# Mutating a helical minibinder against a Desulfolutivibrio response regulator

The target was a response regulator transcription factor from Desulfolutivibrio, possibly a single domain of it: MLIVDSDPLALAYHTHILSRHFCVATAQNAAEALNRLRQNGPFSVVVSDLFLPSPDGRSFLSKVRRLCPDIVHIVLADNPTPETIMNVINNNTIFGFFCKSAPPTKVIRKIRAALELHRQQTSLPLPYTRDVLSQEERSFLNELACSRPC

The starting binder was an 82-residue minibinder: SYAARFERMLSISAKYEKKKDYPVMAYIKSVILRVADFDRRMEIGSISPSLRKKISDSLKKNADKVPLSEYNKRKAQEFINQ

The predicted pose of the binder on its target:
Amino acid sequence: MLIVDSDPLALAYHTHILSRHFCVATAQNAAEALNRLRQNGPFSVVVSDLFLPSPDGRSFLSKVRRLCPDIVHIVLADNPTPETIMNVINNNTIFGFFCKSAPPTKVIRKIRAALELHRQQTSLPLPYTRDVLSQEERSFLNELACSRPC
Amino acid sequence: SYAARFERMLSISAKYEKKKDYPVMAYIKSVILRVADFDRRMEIGSISPSLRKKISDSLKKNADKVPLSEYNKRKAQEFINQ
Repeated sequence: MLIVDSDPLALAYHTHILSRHFCVATAQNAAEALNRLRQNGPFSVVVSDLFLPSPDGRSFLSKVRRLCPDIVHIVLADNPTPETIMNVINNNTIFGFFCKSAPPTKVIRKIRAALELHRQQTSLPLPYTRDVLSQEERSFLNELACSRPC
Repeated sequence: SYAARFERMLSISAKYEKKKDYPVMAYIKSVILRVADFDRRMEIGSISPSLRKKISDSLKKNADKVPLSEYNKRKAQEFINQ
């Protein structure tokens, strides 16, 4: 999964917590995040800050949806107004929206649900093949599928 | 490289084809299709004409026995038609 946040403290905090459960790549801005998507992809889930600066005026959410339509997007926002929440939901396809202060267990459960939704949308088989594939084959294929943490 | 990753996925698929493990082949082919769609959308350009033929031939082989989802059957046909 990819975490995107311009606040280095918030990024470090969420990365620390989520890396215990998932394979996490990080980015501090939209340009770095898009580079991660190109260089380290494919990804199943993106968790991003709501407002990532962009000089071309297009939102990061919109760019990700165009480039990677199968990615499940979750937003973490700092003290969003109800109007902001409604605008994001009405104008974007997102799977979850949380305050950055949300309990980590809720965010972790939503990410697990996002991984399952991604599997269903792409129709990737469940890992019932785990016992048949070698450990090396499993690790290689799972990394490419972005379906499980390291 | 991405090209090397495709070759390795094809090699693993051939191993399980010899074993006639069609559910495992379906998983491997779905990963191939995901990475191929990513390569196309990001304009990475790692799929040479010869590699494209290898992937297409693999997707066609035993297609009636390999239990791809309807989503992945459509993705496979789109790849073959490119």

The site included a largely hydrophobic surface around target Leu133, Phe140, Leu141 and Leu144, flanked by Glu136 and Glu137. It continued past Thr122 and Asp70 to a patch formed by Leu37, Gly41, Pro42, Leu67 and Cys68. Binder helices 1, 2 and 4 faced it.

All structures and binding changes here came from a computational model, and none was measured. Each design mutated the baseline, meaning the best binder up to that point.

## 1. Ser30→His

Binder Ser30, in helix 2, had no stable contact with the target. Binding-wise, the Ser30→His variant was predicted to be essentially unchanged, and the baseline stayed. Histidine only grazed target Thr122, probably too lightly to matter.

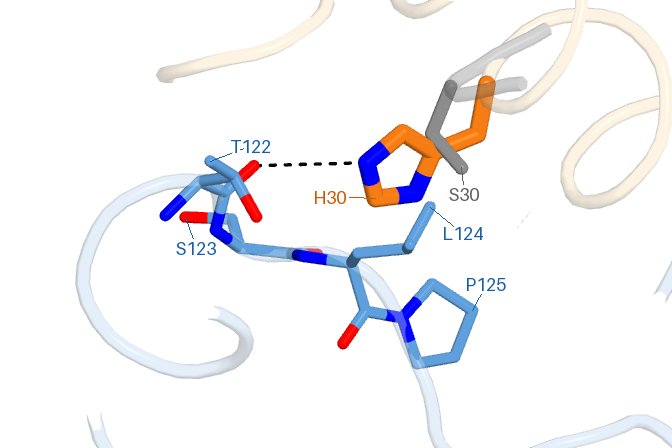
Ser30→His near target Thr122 to Pro125, with the old side chain gray, the new one orange and target residues blue. The close-ups each come from a single predicted structure, whose polar contacts are dashed; the discussion ignores those that don't recur across predictions.

## 2. Pro23→His

Binder Pro23, in helix 2, rested against target Tyr128. The modeled complex suggested that Pro23→His did not appreciably change binding, so it was not kept. Histidine lost the contact, but binder Val24 picked up Tyr128, perhaps compensating.

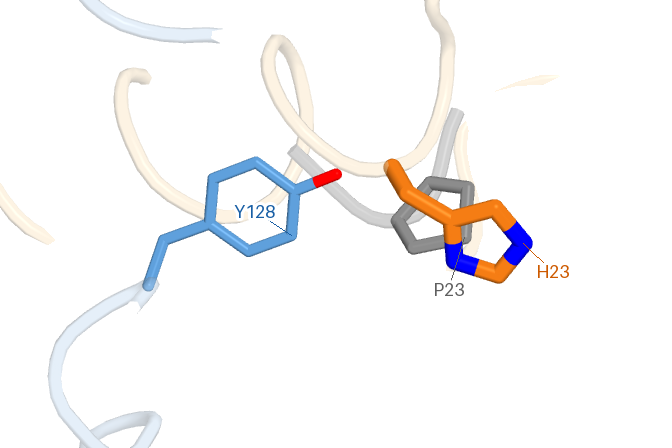
Pro23→His beside target Tyr128.

## 3. Arg8→Lys

Binder Arg8, in helix 1, formed a salt bridge with target Glu136 and lay against Phe140. Taken on its own, Arg8→Lys appeared binding-neutral in the model and was not adopted. Lysine kept the Phe140 contact without the salt bridge, suggesting that this ion pair contributed little.

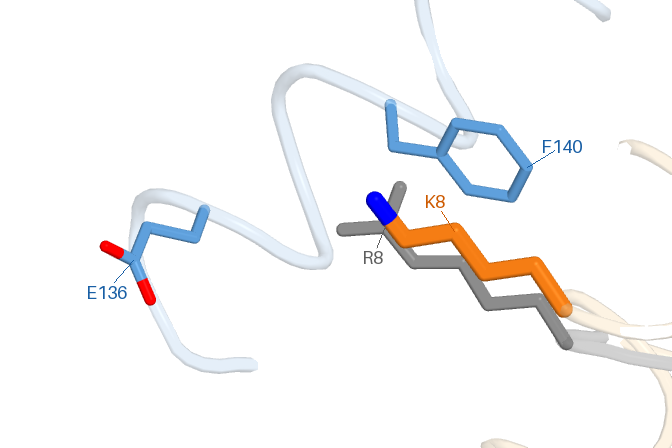
Arg8→Lys with target Glu136 and Phe140.

## 4. Tyr27→Pro/Arg41→Lys

In binder helix 2, Tyr27 touched target Pro125, Thr129, Leu133 and Leu141 and hydrogen-bonded to Asn142, while Arg41 met target Pro69. With both mutations, predicted affinity fell, and the baseline stood.

The model could not place this binder reliably. Proline removes the aromatic ring and disrupts helical hydrogen bonding, making it the likelier cause, though neither mutation was tested alone.

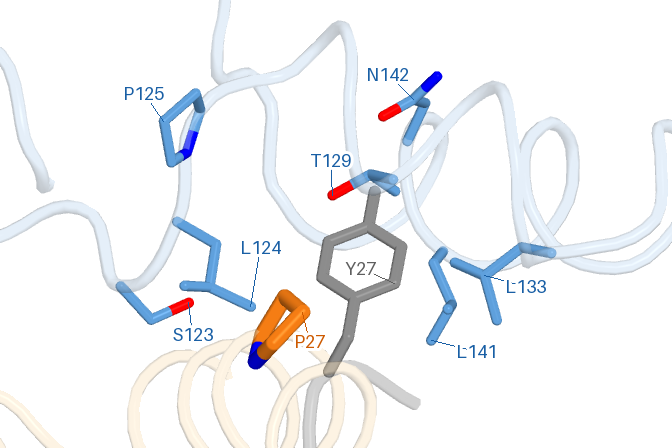
Tyr27→Pro among target residues including Pro125, Leu133, Leu141 and Asn142.

## 5. Tyr2→Arg

Binder Tyr2, at the start of helix 1, only brushed target Arg38, Gln39 and Gly41. Predicted binding of the Tyr2→Arg variant was improved, and it became the baseline.

Arginine hydrogen-bonded to the backbone of target Arg38 and Gln39, and binder Arg5 gained a bond to the target Gly41 backbone. A long, flexible, positive side chain plausibly suits exposed carbonyls, although small adjustments elsewhere may also have helped.

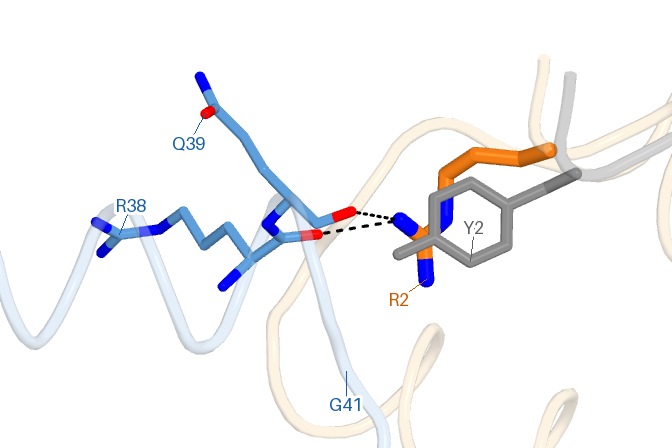
Tyr2→Arg with target Arg38, Gln39 and Gly41.

## 6. Arg2→Asp/Arg34→Phe

Binder Arg2 held those backbone bonds. Binder Arg34, in helix 2, touched target Pro42, Leu124, Ala145 and Cys146 and hydrogen-bonded to Ser44, His118 and nearby backbone. The modeled complex suggested that the pair loosened binding, and it was dropped.

Asp2 had no lasting contact, as might be expected of a short acid facing carbonyls. Phe34 lay against target Leu124, Pro125 and Arg148 but could not supply arginine's hydrogen bonds. Either change could have been responsible.

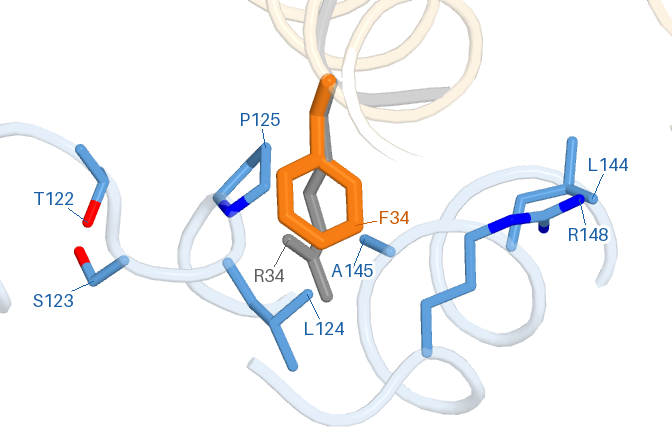
Arg34→Phe near target Leu124, Pro125, Ala145 and Arg148, with the old binder overlaid on the new pose.

## 7. Phe38→Ile

Binder Phe38, in helix 2, sat against target Leu37, Gly41, Pro42 and Cys68. By itself, Phe38→Ile appeared to disfavor modeled binding and was not kept.

The binder shifted, leaving isoleucine in only glancing contact with target Ser147. A shorter, branched side chain probably could not cover the patch as a flat ring did.

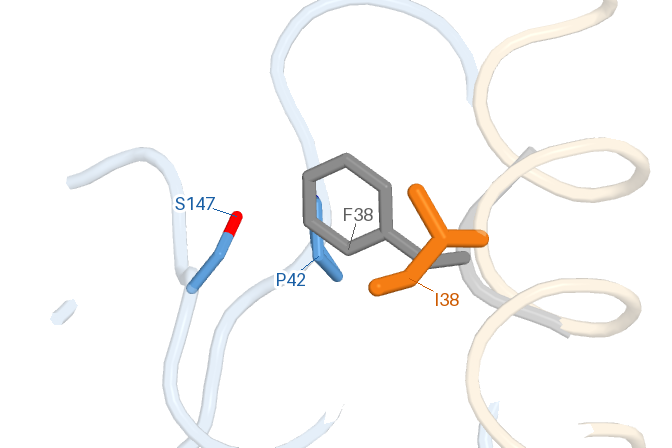
Phe38→Ile with target Pro42 and Ser147, with the old binder overlaid on the new pose.

## 8. Tyr16→Glu/Tyr27→Arg

Binder Tyr16, in helix 1, contacted target Val132, Leu133 and Glu137, hydrogen-bonding to Glu137 and the Val132 backbone. Binder Tyr27 covered target Pro125, Tyr128, Leu133 and Leu141 and bonded to Asn142. When both were mutated, predicted affinity fell sharply, and the baseline remained.

No dependable pose emerged. Trading two rings for charges on a largely nonpolar surface was probably costly, and Glu16 may also have repelled target Glu137.

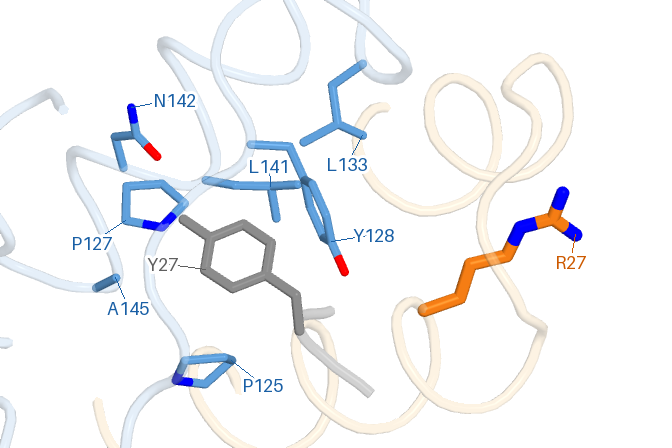
Tyr27→Arg near target Pro125, Tyr128, Leu133 and Leu141, with the variant overlaid on the earlier pose.

## 9. Phe38→Tyr

Binder Phe38 still occupied the patch of target Leu37, Gly41, Pro42 and Cys68. Binding-wise, the Phe38→Tyr variant was predicted to be improved, and it became the baseline.

Tyrosine retained those contacts, reached target Phe43 and hydrogen-bonded to the Leu37 backbone. The likely advantage was keeping the ring that isoleucine lacked while adding a hydroxyl with a partner in reach.

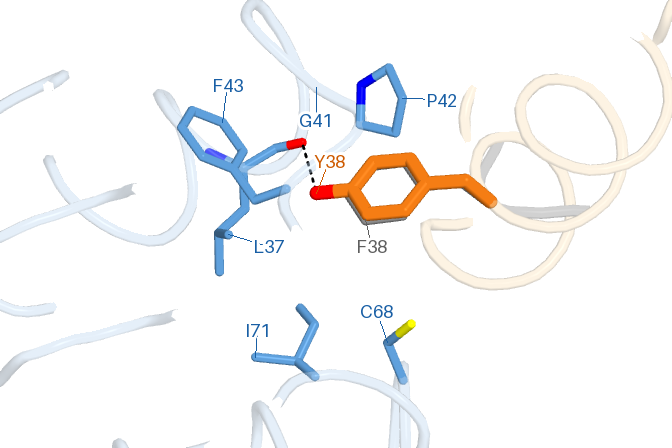
Phe38→Tyr with target Leu37, Gly41, Pro42, Phe43 and Cys68.

## 10. Arg34→Met/Met42→Leu/Tyr71→Arg

Binder Arg34 touched target Pro42, Leu124 and Ala145 and bonded to Ser44, His118 and the Leu144 backbone. Binder Met42, in helix 2, lay against target Leu37, Leu67 and Cys68, and binder Tyr71, in helix 4, against target Thr122 and Ser123. The modeled complex suggested that the trio tightened binding, and all three were carried forward.

Met34 made nonpolar contacts with target Thr122, Leu124 and Ala145, so arginine's hydrogen bonds were evidently dispensable. Leu42 kept methionine's contacts and added target Arg38. Arg71 formed a salt bridge with target Asp70 and bonded to the Gln121 backbone. That charge pairing was a plausible benefit, but no single mutation could be credited.

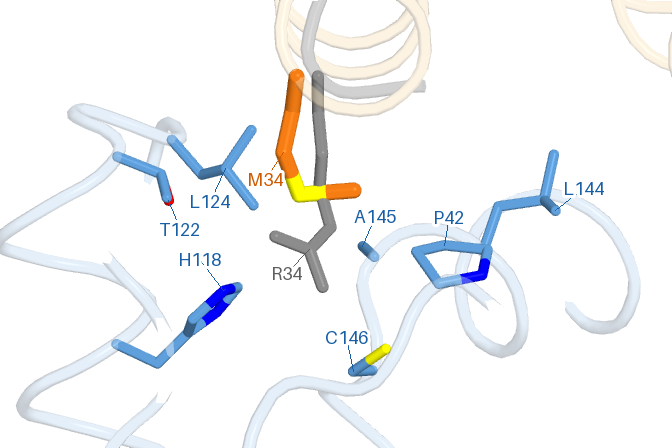
Arg34→Met among target residues including Pro42, His118, Thr122, Leu124 and Ala145.

## 11. Arg2→Tyr/Tyr38→Phe/Leu42→Met

These mutations restored three starting residues. Binder Arg2 had bonded to the backbone of target Arg38 and Gln39, and binder Tyr38 to that of target Leu37. Binder Leu42 had touched target Leu37, Arg38, Leu67 and Cys68. Taken together, the reversions appeared to disfavor modeled binding and were discarded.

Phe38 lost the hydroxyl's bond, consistent with design 9, while Met42 matched leucine's contacts. Tyr2 now bonded to the target backbone too, so such bonds alone could not explain the earlier preference for arginine.

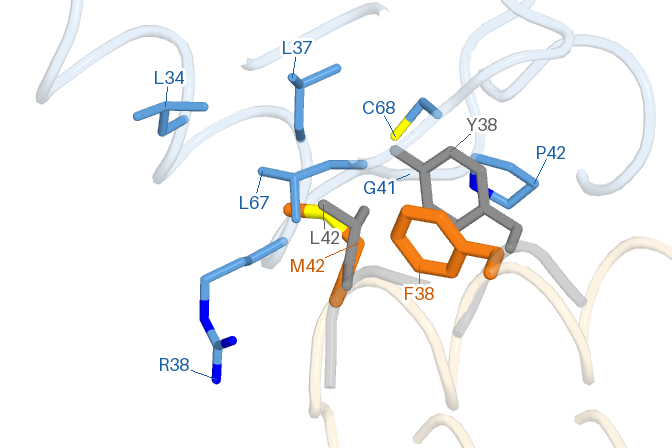
Tyr38→Phe/Leu42→Met near target Leu37, Arg38, Gly41, Pro42, Leu67 and Cys68.

## 12. Met9→Ala/Met34→Asn

Binder Met9, in helix 1, pressed against target Phe140, Leu141 and Leu144, and binder Met34 against target Thr122, Leu124 and Ala145. With this pair, predicted affinity rose, giving a new baseline.

Ala9 only skimmed its former partners, while Asn34 hydrogen-bonded to the target Thr122 backbone. Binder Arg2 switched its bonding to the target Gly41 backbone, and binder Asp21 gained a bond to target Tyr128. Smaller side chains may have let the helices settle better, but the contacts did not separate the two effects.

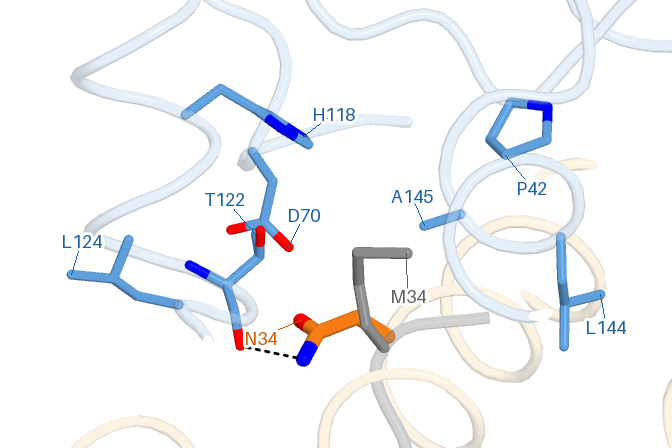
Met34→Asn among target residues including Thr122, Leu124 and Ala145.

## 13. Asn72→Gln

Binder Asn72, in helix 4, hydrogen-bonded to the target Thr122 backbone. Binding-wise, the Asn72→Gln variant was predicted to be about the same, and asparagine stayed. Glutamine preserved the bond and added some packing, while binder Asp21 lost target Tyr128. Either amide apparently served.

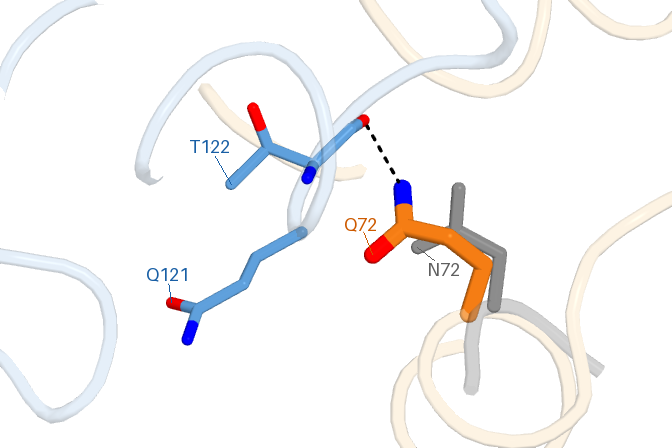
Asn72→Gln with target Gln121 and Thr122.

## 14. Tyr16→Val/Leu42→Tyr

Binder Tyr16 lay against target Val132 and Leu133 and bonded to Glu137. Binder Leu42 nestled among target Leu37, Arg38, Leu67 and Cys68. The modeled complex suggested that the pair greatly loosened binding, and it was set aside.

The binder's placement became uncertain. Valine lacks tyrosine's reach and hydroxyl, and a ring at position 42 may have been too bulky, but either could explain the loss.

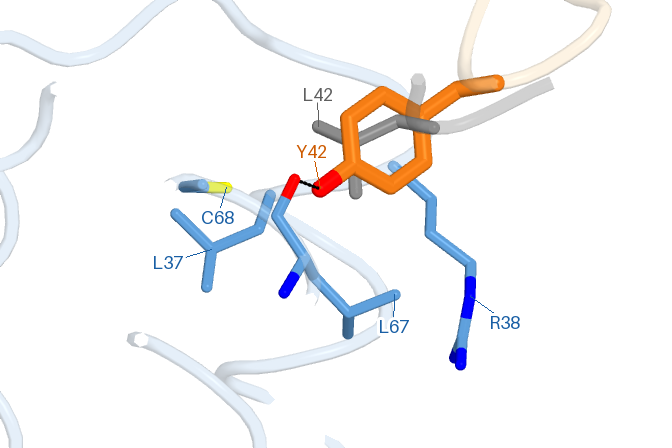
Leu42→Tyr with target Leu37, Arg38, Leu67 and Cys68.

## 15. Arg5→Trp/Val24→Lys/Ile28→Trp

Binder Arg5, in helix 1, touched target Phe140 and Leu144 and bonded to the Glu143 backbone. In binder helix 2, Val24 met target Thr129, Val132 and Leu133, and Ile28 met target Leu141. As a set, the mutations appeared to strongly disfavor modeled binding, and none was kept.

Trp5 lost the backbone bond, and Lys24 retained only target Val132. Trp28 reached target Glu137 and Phe140, but binder Ile12 and Lys15 lost their contacts with Glu137. Added bulk and a charge facing nonpolar residues may together have disturbed the fit.

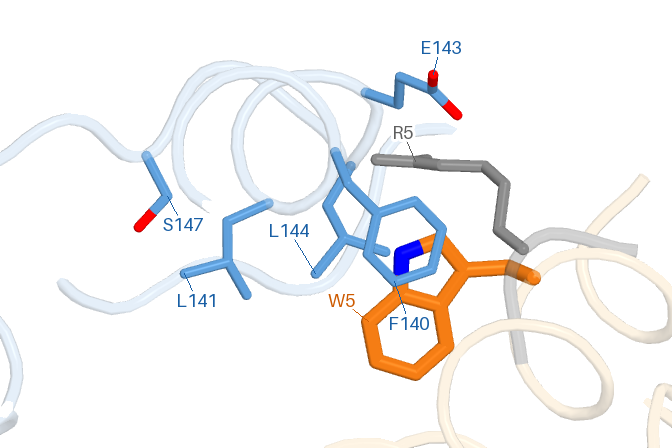
Arg5→Trp near target Phe140, Leu141, Glu143, Leu144 and Ser147.

## 16. Leu42→Lys

Binder Leu42 sat among target Leu37, Arg38, Leu67 and Cys68. When it became lysine, predicted affinity fell steeply, and the baseline stood.

The binder moved, and Lys42 found no consistent partner. A positive charge probably suited neither the hydrophobic patch nor neighboring target Arg38.

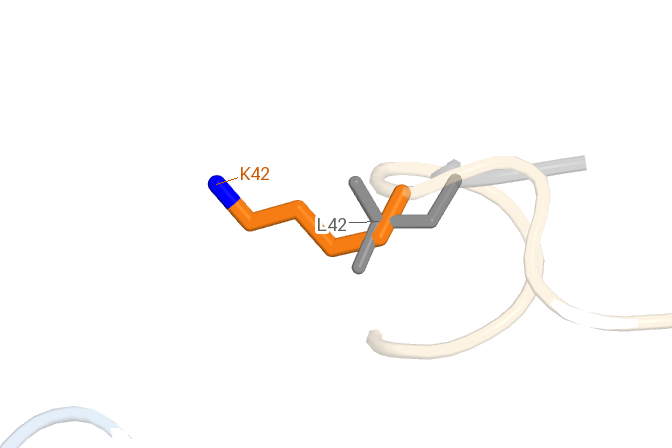
Leu42→Lys, with the old binder overlaid on the new pose and no target residue near enough to draw.

## The resulting binder

Design 12 was the best overall, with a confidently modeled interface and predicted binding far better than at the start. It carried Tyr2→Arg/Met9→Ala/Arg34→Asn/Phe38→Tyr/Met42→Leu/Tyr71→Arg.

Its sequence was: SRAARFERALSISAKYEKKKDYPVMAYIKSVILNVADYDRRLEIGSISPSLRKKISDSLKKNADKVPLSERNKRKAQEFINQ

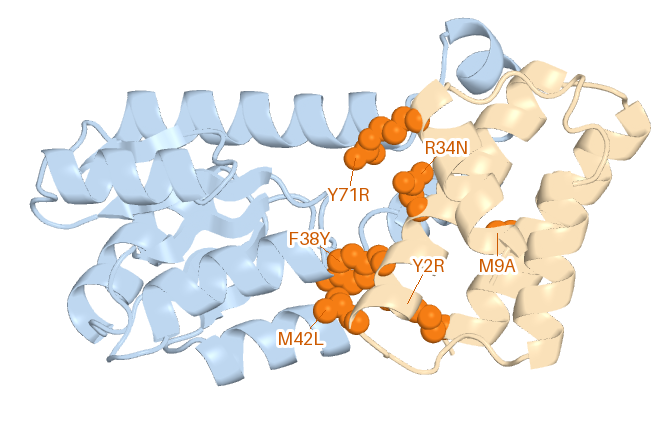
The final complex, with the target pale blue, the binder pale orange and side chains that differ from the start as orange spheres.

## What this target wants

The predictions favored aromatic and aliphatic side chains on the patch around target Leu37. Binder position 38 did best with tyrosine, whose ring covered the surface while its hydroxyl reached the backbone. Position 42 suited a medium-sized hydrophobic residue such as leucine. Arginine was favored at binder position 2, facing nearby backbone carbonyls.

Binder Tyr16, Val24, Tyr27 and Ile28 covered the surface around target Leu133 and Leu141. Every design that replaced any of them fared worse, although always with several mutations at once. Ala9, Asn34 beside target Thr122 and Arg71 opposite target Asp70 were likewise supported only in combination. Binder positions 8, 23, 30 and 72 tolerated the substitutions tried.

The predictions argued most directly against isoleucine at binder position 38 and lysine at 42. More tentatively, they argued against proline at 27, an acid at 2, charges at 16, 24 or 27, and large rings at 5, 28, 34 or 42.